User: The target is a YopT-type cysteine protease domain-containing protein from Bradyrhizobium.

Target sequence: MNEVTDNESIYLVSLRFAAGGAHIIATSTSNGMTTLFDPNYGEFTVRSDQTGELFKSLADRYGNPNRHEISTVVTQRMT

Starting antibody Fv, numbered sequentially along each chain: VH: QITLKESGPTLVKPTQTLTLTCTFSGFSPGTGLPIISWIRQPPGKALEWLALIFGNVHKLNNPSLKSRLTVTKDTSKNQVVLTMTNMDPVDTATYYCARLTGSILLDYWGQGTLVTVSS VL: DIQMTQSPSSLSTSVGDRVTITCRASQGIDYGLAWYQQKPGKAPKLLIYEASSLQSGVASRFSGSGSGTDFTFTISSLQPEDVATYFCQQNLGFPTTFGQGTKLEIK

Predicted complex (target, then binder):
Amino acid sequence: MNEVTDNESIYLVSLRFAAGGAHIIATSTSNGMTTLFDPNYGEFTVRSDQTGELFKSLADRYGNPNRHEISTVVTQRMT
Amino acid sequence: QITLKESGPTLVKPTQTLTLTCTFSGFSPGTGLPIISWIRQPPGKALEWLALIFGNVHKLNNPSLKSRLTVTKDTSKNQVVLTMTNMDPVDTATYYCARLTGSILLDYWGQGTLVTVSS
Amino acid sequence: DIQMTQSPSSLSTSVGDRVTITCRASQGIDYGLAWYQQKPGKAPKLLIYEASSLQSGVASRFSGSGSGTDFTFTISSLQPEDVATYFCQQNLGFPTTFGQGTKLEIK
Repeated sequence: MNEVTDNESIYLVSLRFAAGGAHIIATSTSNGMTTLFDPNYGEFTVRSDQTGELFKSLADRYGNPNRHEISTVVTQRMT
Repeated sequence: QITLKESGPTLVKPTQTLTLTCTFSGFSPGTGLPIISWIRQPPGKALEWLALIFGNVHKLNNPSLKSRLTVTKDTSKNQVVLTMTNMDPVDTATYYCARLTGSILLDYWGQGTLVTVSS
Repeated sequence: DIQMTQSPSSLSTSVGDRVTITCRASQGIDYGLAWYQQKPGKAPKLLIYEASSLQSGVASRFSGSGSGTDFTFTISSLQPEDVATYFCQQNLGFPTTFGQGTKLEIK
């Protein structure tokens, strides 16, 4: 996760859940701020050191009650 | 009502570059950013995912075709453009654009366009 | 890449019969599997996601089960409008990949 907050970075992030399934989001980071784009919930901008809390909040929304734990995060750096 | 439609040439000669346009509409401003994806289906064969674009800069191509594919988005026209270089007869397929959900599901599809690669 | 293999390739059966189609993943995908219906000359339609969850507006005669590598799609009582090709898709990650399809016919 720390690489998605690298300055001047753009990532596609796949959240894989312990019970199965995946959810993709996009991130861009500039000047210590990370913007997260979620296809369902829209755009969020937070300080980069708060990105982990935002990911946890989104993961909780996407898991069913017994599947909310993130098992794997796959990141793909973009242009 | 959400719609997608593919447009472009139906006949392409080997080695030429294919350019297809997906025109989409009906996505609500409050529902987030649509991920537009390109998928192809050779006659009688499995679907193959080609590429996606999320916004203007978040793009991913199928690694097996990575150097051949370029995807761009023109938000002023609600269009996504796929460019595929060095076409070959094996690339003959119906090409679809579709909405990819955040869960990697294809829930809205265009009607598809058959592209034949032949001399 | 995760390869998806379907069985059978084709199936011919009668209205009212139970139809079963299987899909096998080359590696574990947990519940990351979807089923699509494709009628001739048409785009695919999503029927089932997360192995067993029915997409909104899809008839209850369609169902899915399985996890890991082995998955089953079932039509409890075949209807004439169900003539189509059915595909599985692994949607755990990229590239997302599809089975080769099962062509379902009546008679």

Advisor: All structures and binding effects here are computed, not measured.

User: The first variant changes heavy-chain (HC) leucine 60 to tryptophan and light-chain (LC) leucine 92 to tyrosine. HC Leu60 rests against target Leu12 and Gln76; LC Leu92 contacts target Arg16, hydrogen-bonding through its own backbone. What's the predicted binding outcome?

Advisor: No meaningful shift, so the starting design remains the baseline. HC Trp60 only grazes target Leu12, LC Tyr92 meets target Arg16 without the bond, and packing around target Ile24 thins. Why these losses cost so little is unclear.

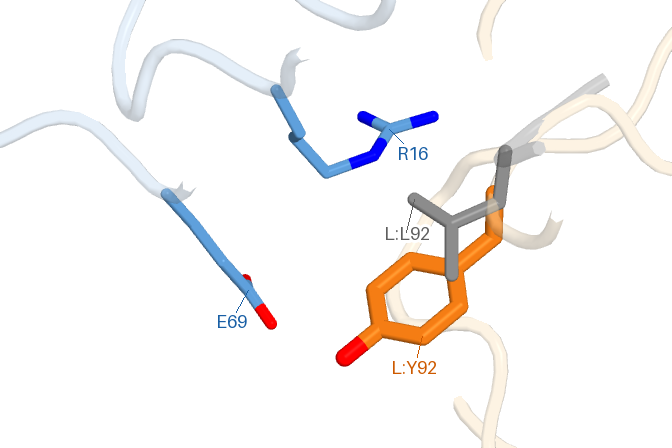
LC leucine 92 to tyrosine near target Arg16 and Glu69, with the old binder overlaid on the new pose (old side chain gray, new orange, target blue). Each close-up shows one of several predicted models, with close polar atoms joined by dashes; the discussion ignores those that don't recur across predictions.

User: HC Thr101 grazes target Ile24. What would you expect threonine 101 to phenylalanine to do to binding?

Advisor: Probably weaken it greatly. No reliable pose emerges; the ring may be too large here.

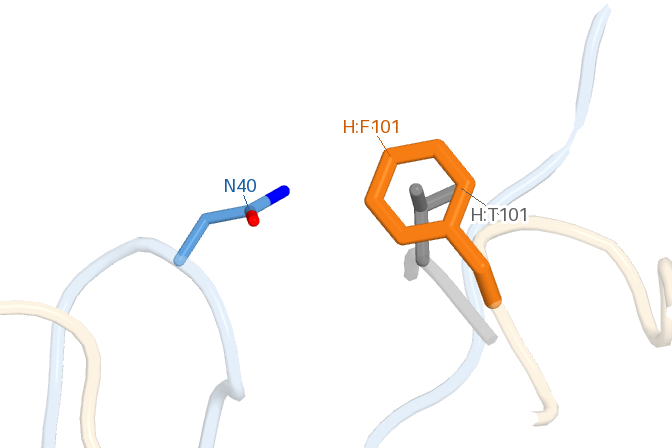
HC threonine 101 to phenylalanine, with target Asn40.

User: Next are HC leucine 52 to tryptophan, lysine 59 to glutamine, leucine 100 to isoleucine and glycine 102 to threonine. The first three originals brush target Leu12, Met78 and Ile24 respectively, while HC Gly102's backbone hydrogen-bonds to target His23 and Ile24. Is predicted binding up, down or flat?

Advisor: Far down, with no dependable pose. A side chain at HC 102 could disrupt those bonds, but no replacement is isolated.

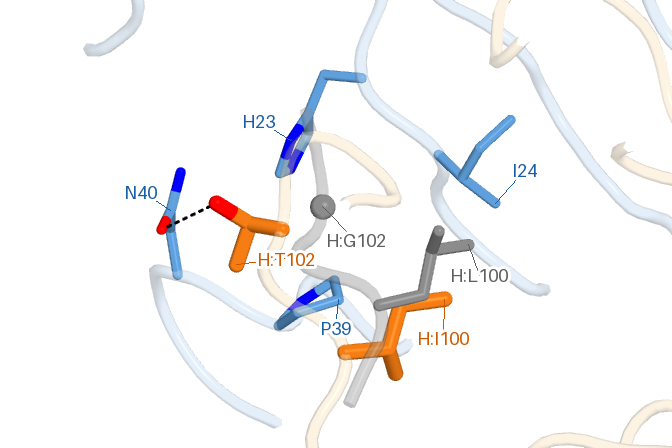
HC glycine 102 to threonine and leucine 100 to isoleucine, with target His23 and Ile24.

User: HC Gly32 skims target Asp38, Pro39 and Gly42; LC Gly32 has no lasting contact. What's the predicted outcome of glycine 32 to leucine in both chains?

Advisor: A reduction. The pose is uncertain, and either leucine might crowd its loop.

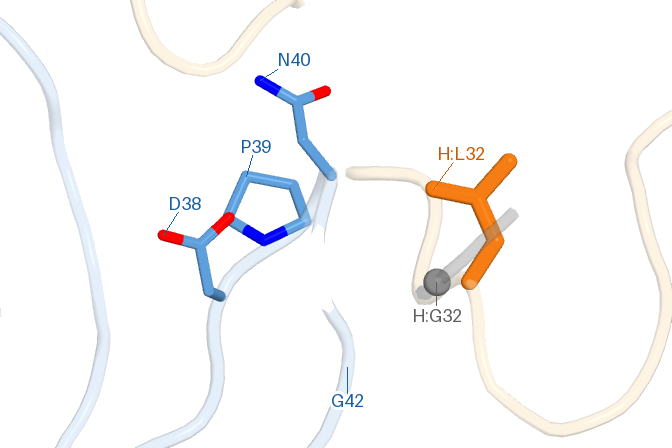
HC glycine 32 to leucine, with target Asp38, Pro39 and Gly42.

User: HC Leu33 lightly touches target Pro39. What should leucine 33 to isoleucine do to binding?

Advisor: Probably nothing, and it is not kept. HC Ile33 meets target Phe37 and forms a backbone hydrogen bond with target Pro39, apparently without net benefit.

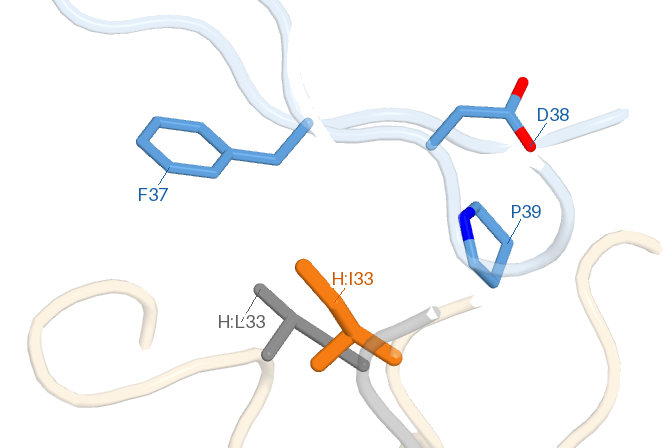
HC leucine 33 to isoleucine, with target Phe37 and Pro39.

User: Up, down or flat for HC glycine 32 to lysine, where glycine skims target Asp38, Pro39 and Gly42?

Advisor: Flat, as modelled. HC Lys32 lies against target Tyr41 and Gly42, and both it and HC Leu33 make backbone hydrogen bonds to target Pro39. There seems to be room for a long, flexible side chain.

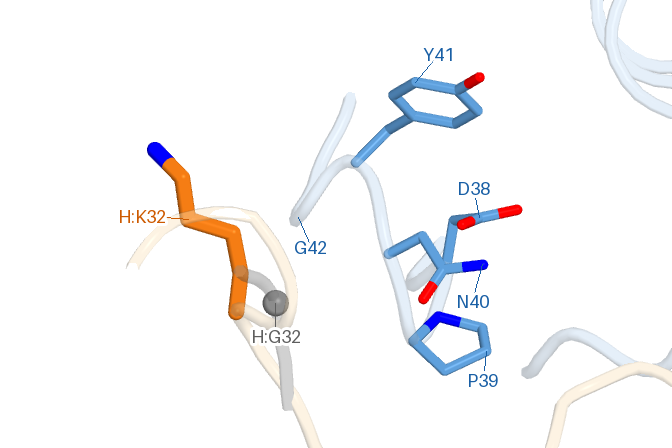
HC glycine 32 to lysine, with target Pro39, Tyr41 and Gly42.

User: HC Lys59 brushes target Met78, and HC Gly102 bonds to target His23 and Ile24. What's predicted for lysine 59 to isoleucine with glycine 102 to leucine?

Advisor: A reduction, without a trustworthy pose. Suspicion again falls on losing glycine, which lets backbones approach closely, though the other replacement may contribute.

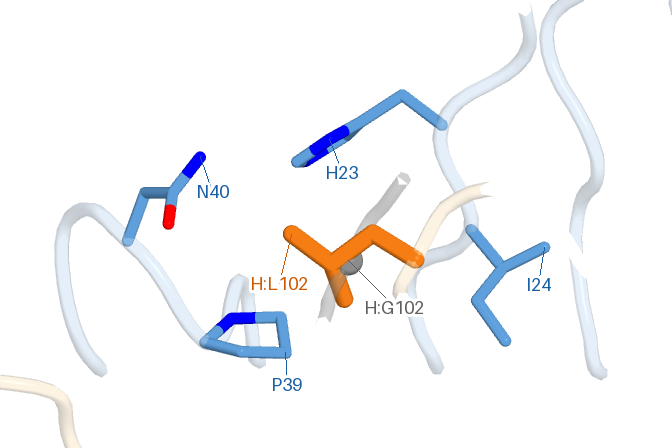
HC glycine 102 to leucine, with target His23 and Ile24.

User: Consider LC aspartate 30 to leucine, asparagine 91 to arginine, leucine 92 to phenylalanine and phenylalanine 94 to tyrosine. The aspartate has no stable contact, the asparagine grazes target Ala22, and the others meet target Arg16 and Ile24 respectively. What would these do to binding?

Advisor: Probably weaken it sharply. The pose is unresolved. Repulsion between LC Arg91 and target Arg16 is one possible cause among several.

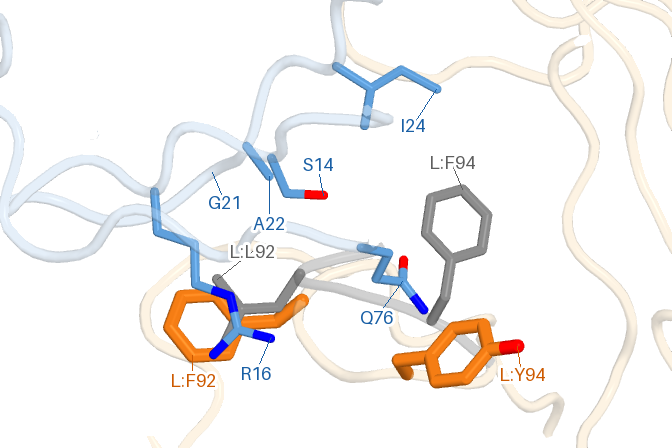
LC leucine 92 to phenylalanine and phenylalanine 94 to tyrosine, overlaid on the earlier pose, with target Arg16 and Ile24.

User: LC Gly93 just reaches target Arg16. Up, down or flat for glycine 93 to arginine?

Advisor: Flat, by prediction. LC Arg93 finds no consistent partner and may face solvent.

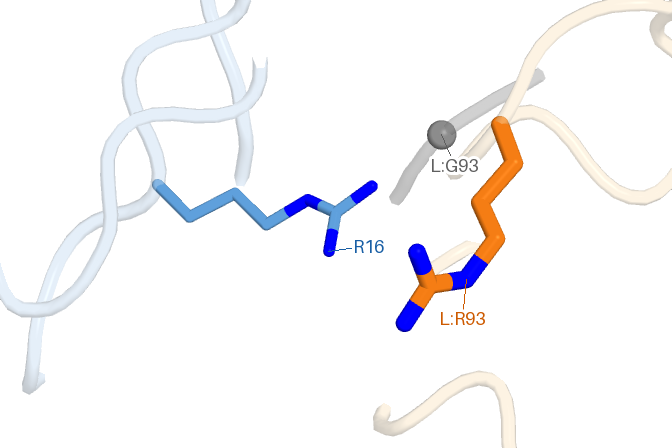
LC glycine 93 to arginine, with target Arg16.

User: HC Leu33 brushes target Pro39. HC His58 contacts target Ile10, Ala26, Thr27, Phe37 and Met78, hydrogen-bonding to that threonine's backbone. What's predicted for leucine 33 to isoleucine with histidine 58 to leucine?

Advisor: An improvement, and both enter the baseline. HC Ile33 meets target Phe37, while HC Leu58 nestles among target Ile10, Leu12, Ala26 and Met78. HC Val57 shifts from target Ile10 to Phe37, and LC Leu92 loses its hydrogen bond. Since the isoleucine alone changes little, the leucine likely matters, alone or jointly: this greasy patch may prefer a nonpolar side chain to histidine.

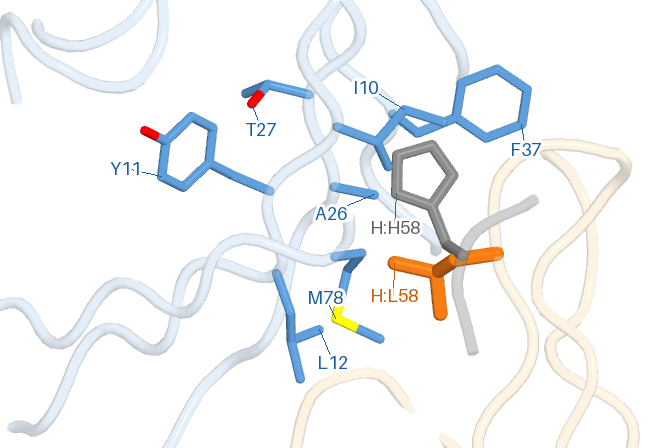
HC histidine 58 to leucine, with target Ile10, Leu12, Ala26 and Met78.

User: HC Ile33 leans on target Phe37, and HC Ile104 on target Ile24. What would isoleucine 33 to glycine plus isoleucine 104 to glycine do to binding?

Advisor: Probably weaken it severely. No convincing pose remains, plausibly because the pair removes hydrophobic surface and loosens both loops.

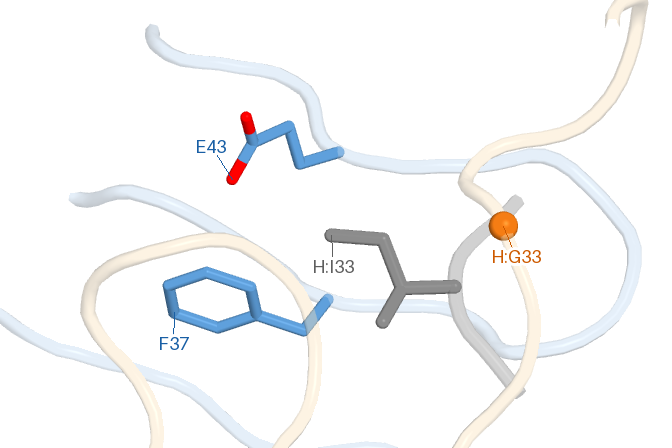
HC isoleucine 33 to glycine, with target Phe37 and Glu43.

User: HC Val57 contacts target Phe37; HC Ser103 skims target Ala22 and His23. Up, down or flat for valine 57 to tryptophan with serine 103 to arginine?

Advisor: Down, as computed, and the pose changes. HC Trp57 covers target Phe37 and Pro39, while HC Arg103 touches target Val74 and approaches target Arg16. Those like charges may repel, though tryptophan's bulk could also matter.

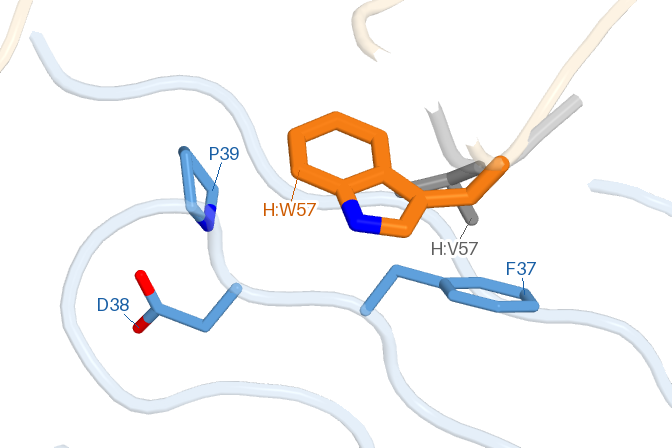
HC valine 57 to tryptophan near target Phe37 and Pro39, with the old binder overlaid on the new pose.

User: LC Leu92 rests against target Arg16. What's the predicted outcome of leucine 92 to phenylalanine alone?

Advisor: A reduction. The contact persists and others appear at target Gly21, Ala22 and Met78, while LC Phe94 leaves target Ile24. The neutral variant containing LC Tyr92 shares that loss, so the contacts offer no clear explanation.

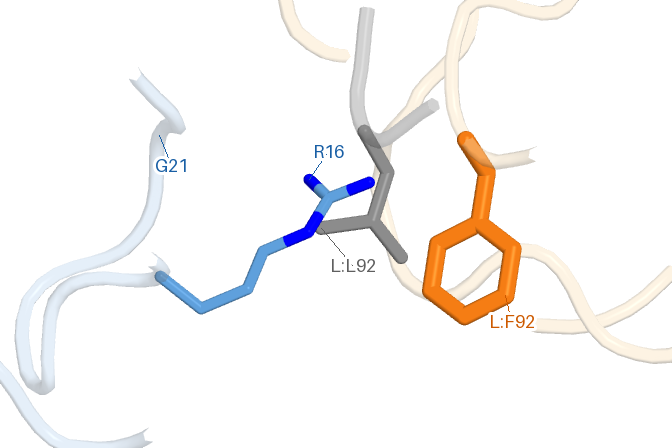
LC leucine 92 to phenylalanine, with target Arg16 and Gly21.

User: HC Asn56 makes no persistent target contact. What would asparagine 56 to aspartate do to binding, if anything?

Advisor: Probably strengthen it, and it joins the baseline. HC Asp56 also lacks a partner, so contacts don't explain the gain; loop shape or longer-range electrostatics might.

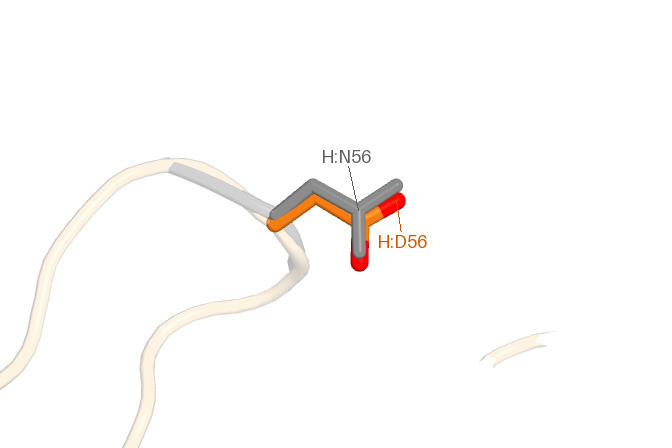
HC asparagine 56 to aspartate, with no target residue near enough to draw.

User: Now take HC threonine 31 to lysine, isoleucine 33 to valine and threonine 101 to arginine, plus LC glutamate 50 to aspartate. HC Ile33 engages target Phe37, Pro39 and Gly42. The others, in order, brush target Asn40 through Gly42, Ile24, and Gly20 and Gly21. Up, down or flat?

Advisor: Predicted far down, with no credible pose. HC Arg101 may be too bulky, like phenylalanine there, but the causes cannot be separated.

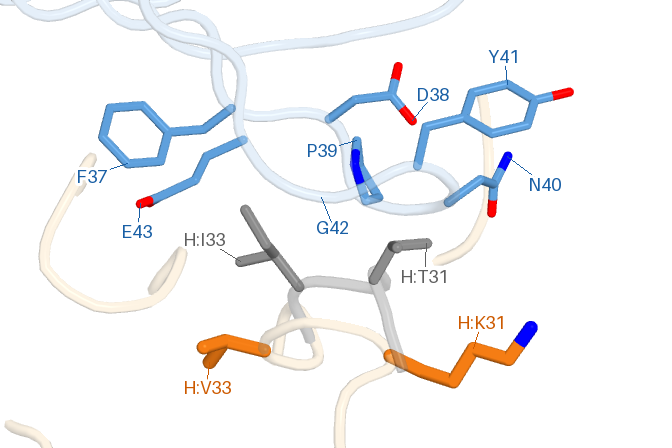
HC isoleucine 33 to valine and threonine 31 to lysine, overlaid on the earlier pose, with target Phe37 through Glu43.

User: What's predicted for HC glycine 30 to serine, glycine 32 to lysine and threonine 101 to asparagine, plus LC phenylalanine 94 to proline? HC Gly30 has no regular contact, HC Gly32 skims target Pro39, Asn40 and Gly42, and HC Thr101 grazes target Ile24. LC Phe94 sits against target Leu12 and Ile24.

Advisor: An improvement, and all four enter the baseline. The new HC residues touch little. LC Pro94 keeps phenylalanine's partners and adds a backbone hydrogen bond to target Gln76. HC Ile104 gains target Ala22 and His23, and LC Glu50 forms a salt bridge with target Arg16, though HC Ile35 and Val57 lose some packing. The loops may seat better overall, but no single replacement earns the credit.

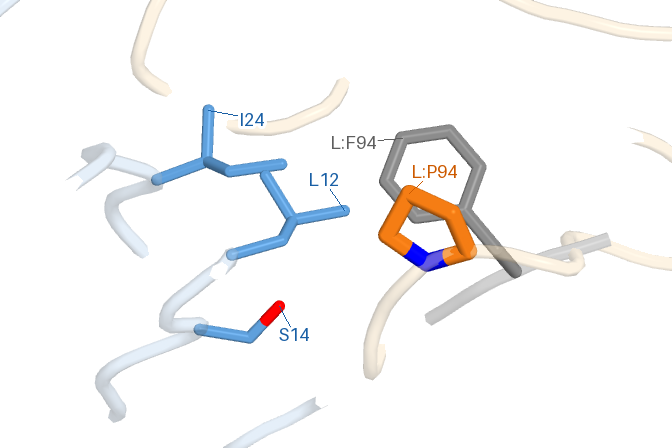
LC phenylalanine 94 to proline, with target Leu12, Ser14 and Ile24.

User: HC Leu58 contacts target Ile10, Leu12 and Met78. Up, down or flat for leucine 58 to methionine?

Advisor: Flat in the prediction, so leucine stays. HC Met58 touches target Ile10, Ala26, Phe37 and Met78 while its neighbours rearrange their contacts. Either nonpolar side chain seems to suit the patch.

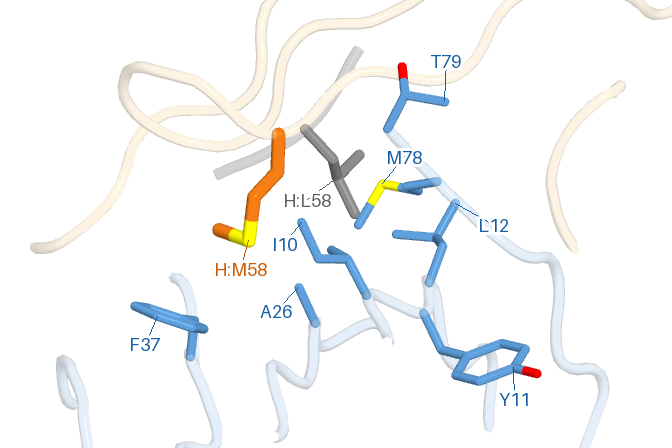
HC leucine 58 to methionine, with target Ile10, Ala26, Phe37 and Met78.

User: HC Phe54 lies among target Leu12, Ile25, Ala26, Phe37 and Pro39. LC Glu50 pairs with target Arg16 and hydrogen-bonds to target Gly21's backbone. What's predicted for HC phenylalanine 54 to tryptophan with LC glutamate 50 to aspartate?

Advisor: A large reduction. HC Trp54 reaches more target surface, but HC Ile33 loses its bond to target Pro39, and LC Asp50 loses both polar interactions. Aspartate may be too short, and tryptophan may displace a neighbouring loop; either could be responsible.

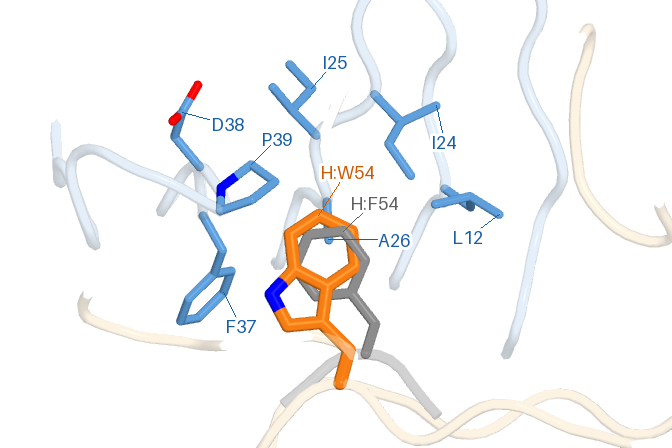
HC phenylalanine 54 to tryptophan, with target Leu12, Ile24, Phe37 and Pro39.

User: Which design is best overall?

Advisor: The baseline carrying HC Ser30, Lys32, Ile33, Asp56, Leu58 and Asn101, plus LC Pro94. It is predicted to bind far better than the start, with moderate confidence in its interface.

Final sequence: VH: QITLKESGPTLVKPTQTLTLTCTFSGFSPSTKIPIISWIRQPPGKALEWLALIFGDVLKLNNPSLKSRLTVTKDTSKNQVVLTMTNMDPVDTATYYCARLNGSILLDYWGQGTLVTVSS VL: DIQMTQSPSSLSTSVGDRVTITCRASQGIDYGLAWYQQKPGKAPKLLIYEASSLQSGVASRFSGSGSGTDFTFTISSLQPEDVATYFCQQNLGPPTTFGQGTKLEIK

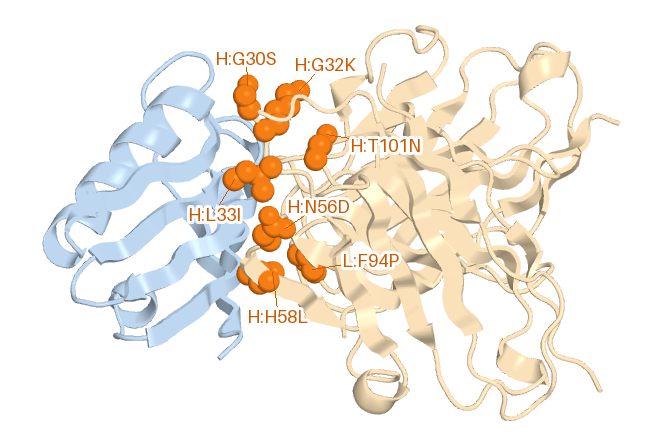
The final complex, target pale blue and binder pale orange, with changed side chains as orange spheres.

User: What does this target want from a binder?

Advisor: The predictions favor nonpolar cover for its hydrophobic strands: leucine or methionine at HC 58 against target Ile10 and Met78, HC Phe54, Ile33 and Val57 around target Phe37, and HC Ile104 and LC Pro94 on target Ile24. They favor keeping HC Gly102 for backbone bonding, with LC Glu50's long acidic side chain and LC Leu92 beside target Arg16. Aspartate is preferred at HC 56 despite lacking steady contact.

They disfavor phenylalanine at HC 101 or LC 92. Less certainly, because the replacements come in groups, they argue against enlarging HC Gly102 or Phe54, shortening LC Glu50, stripping the contacting isoleucines, or pointing positive charge at target Arg16.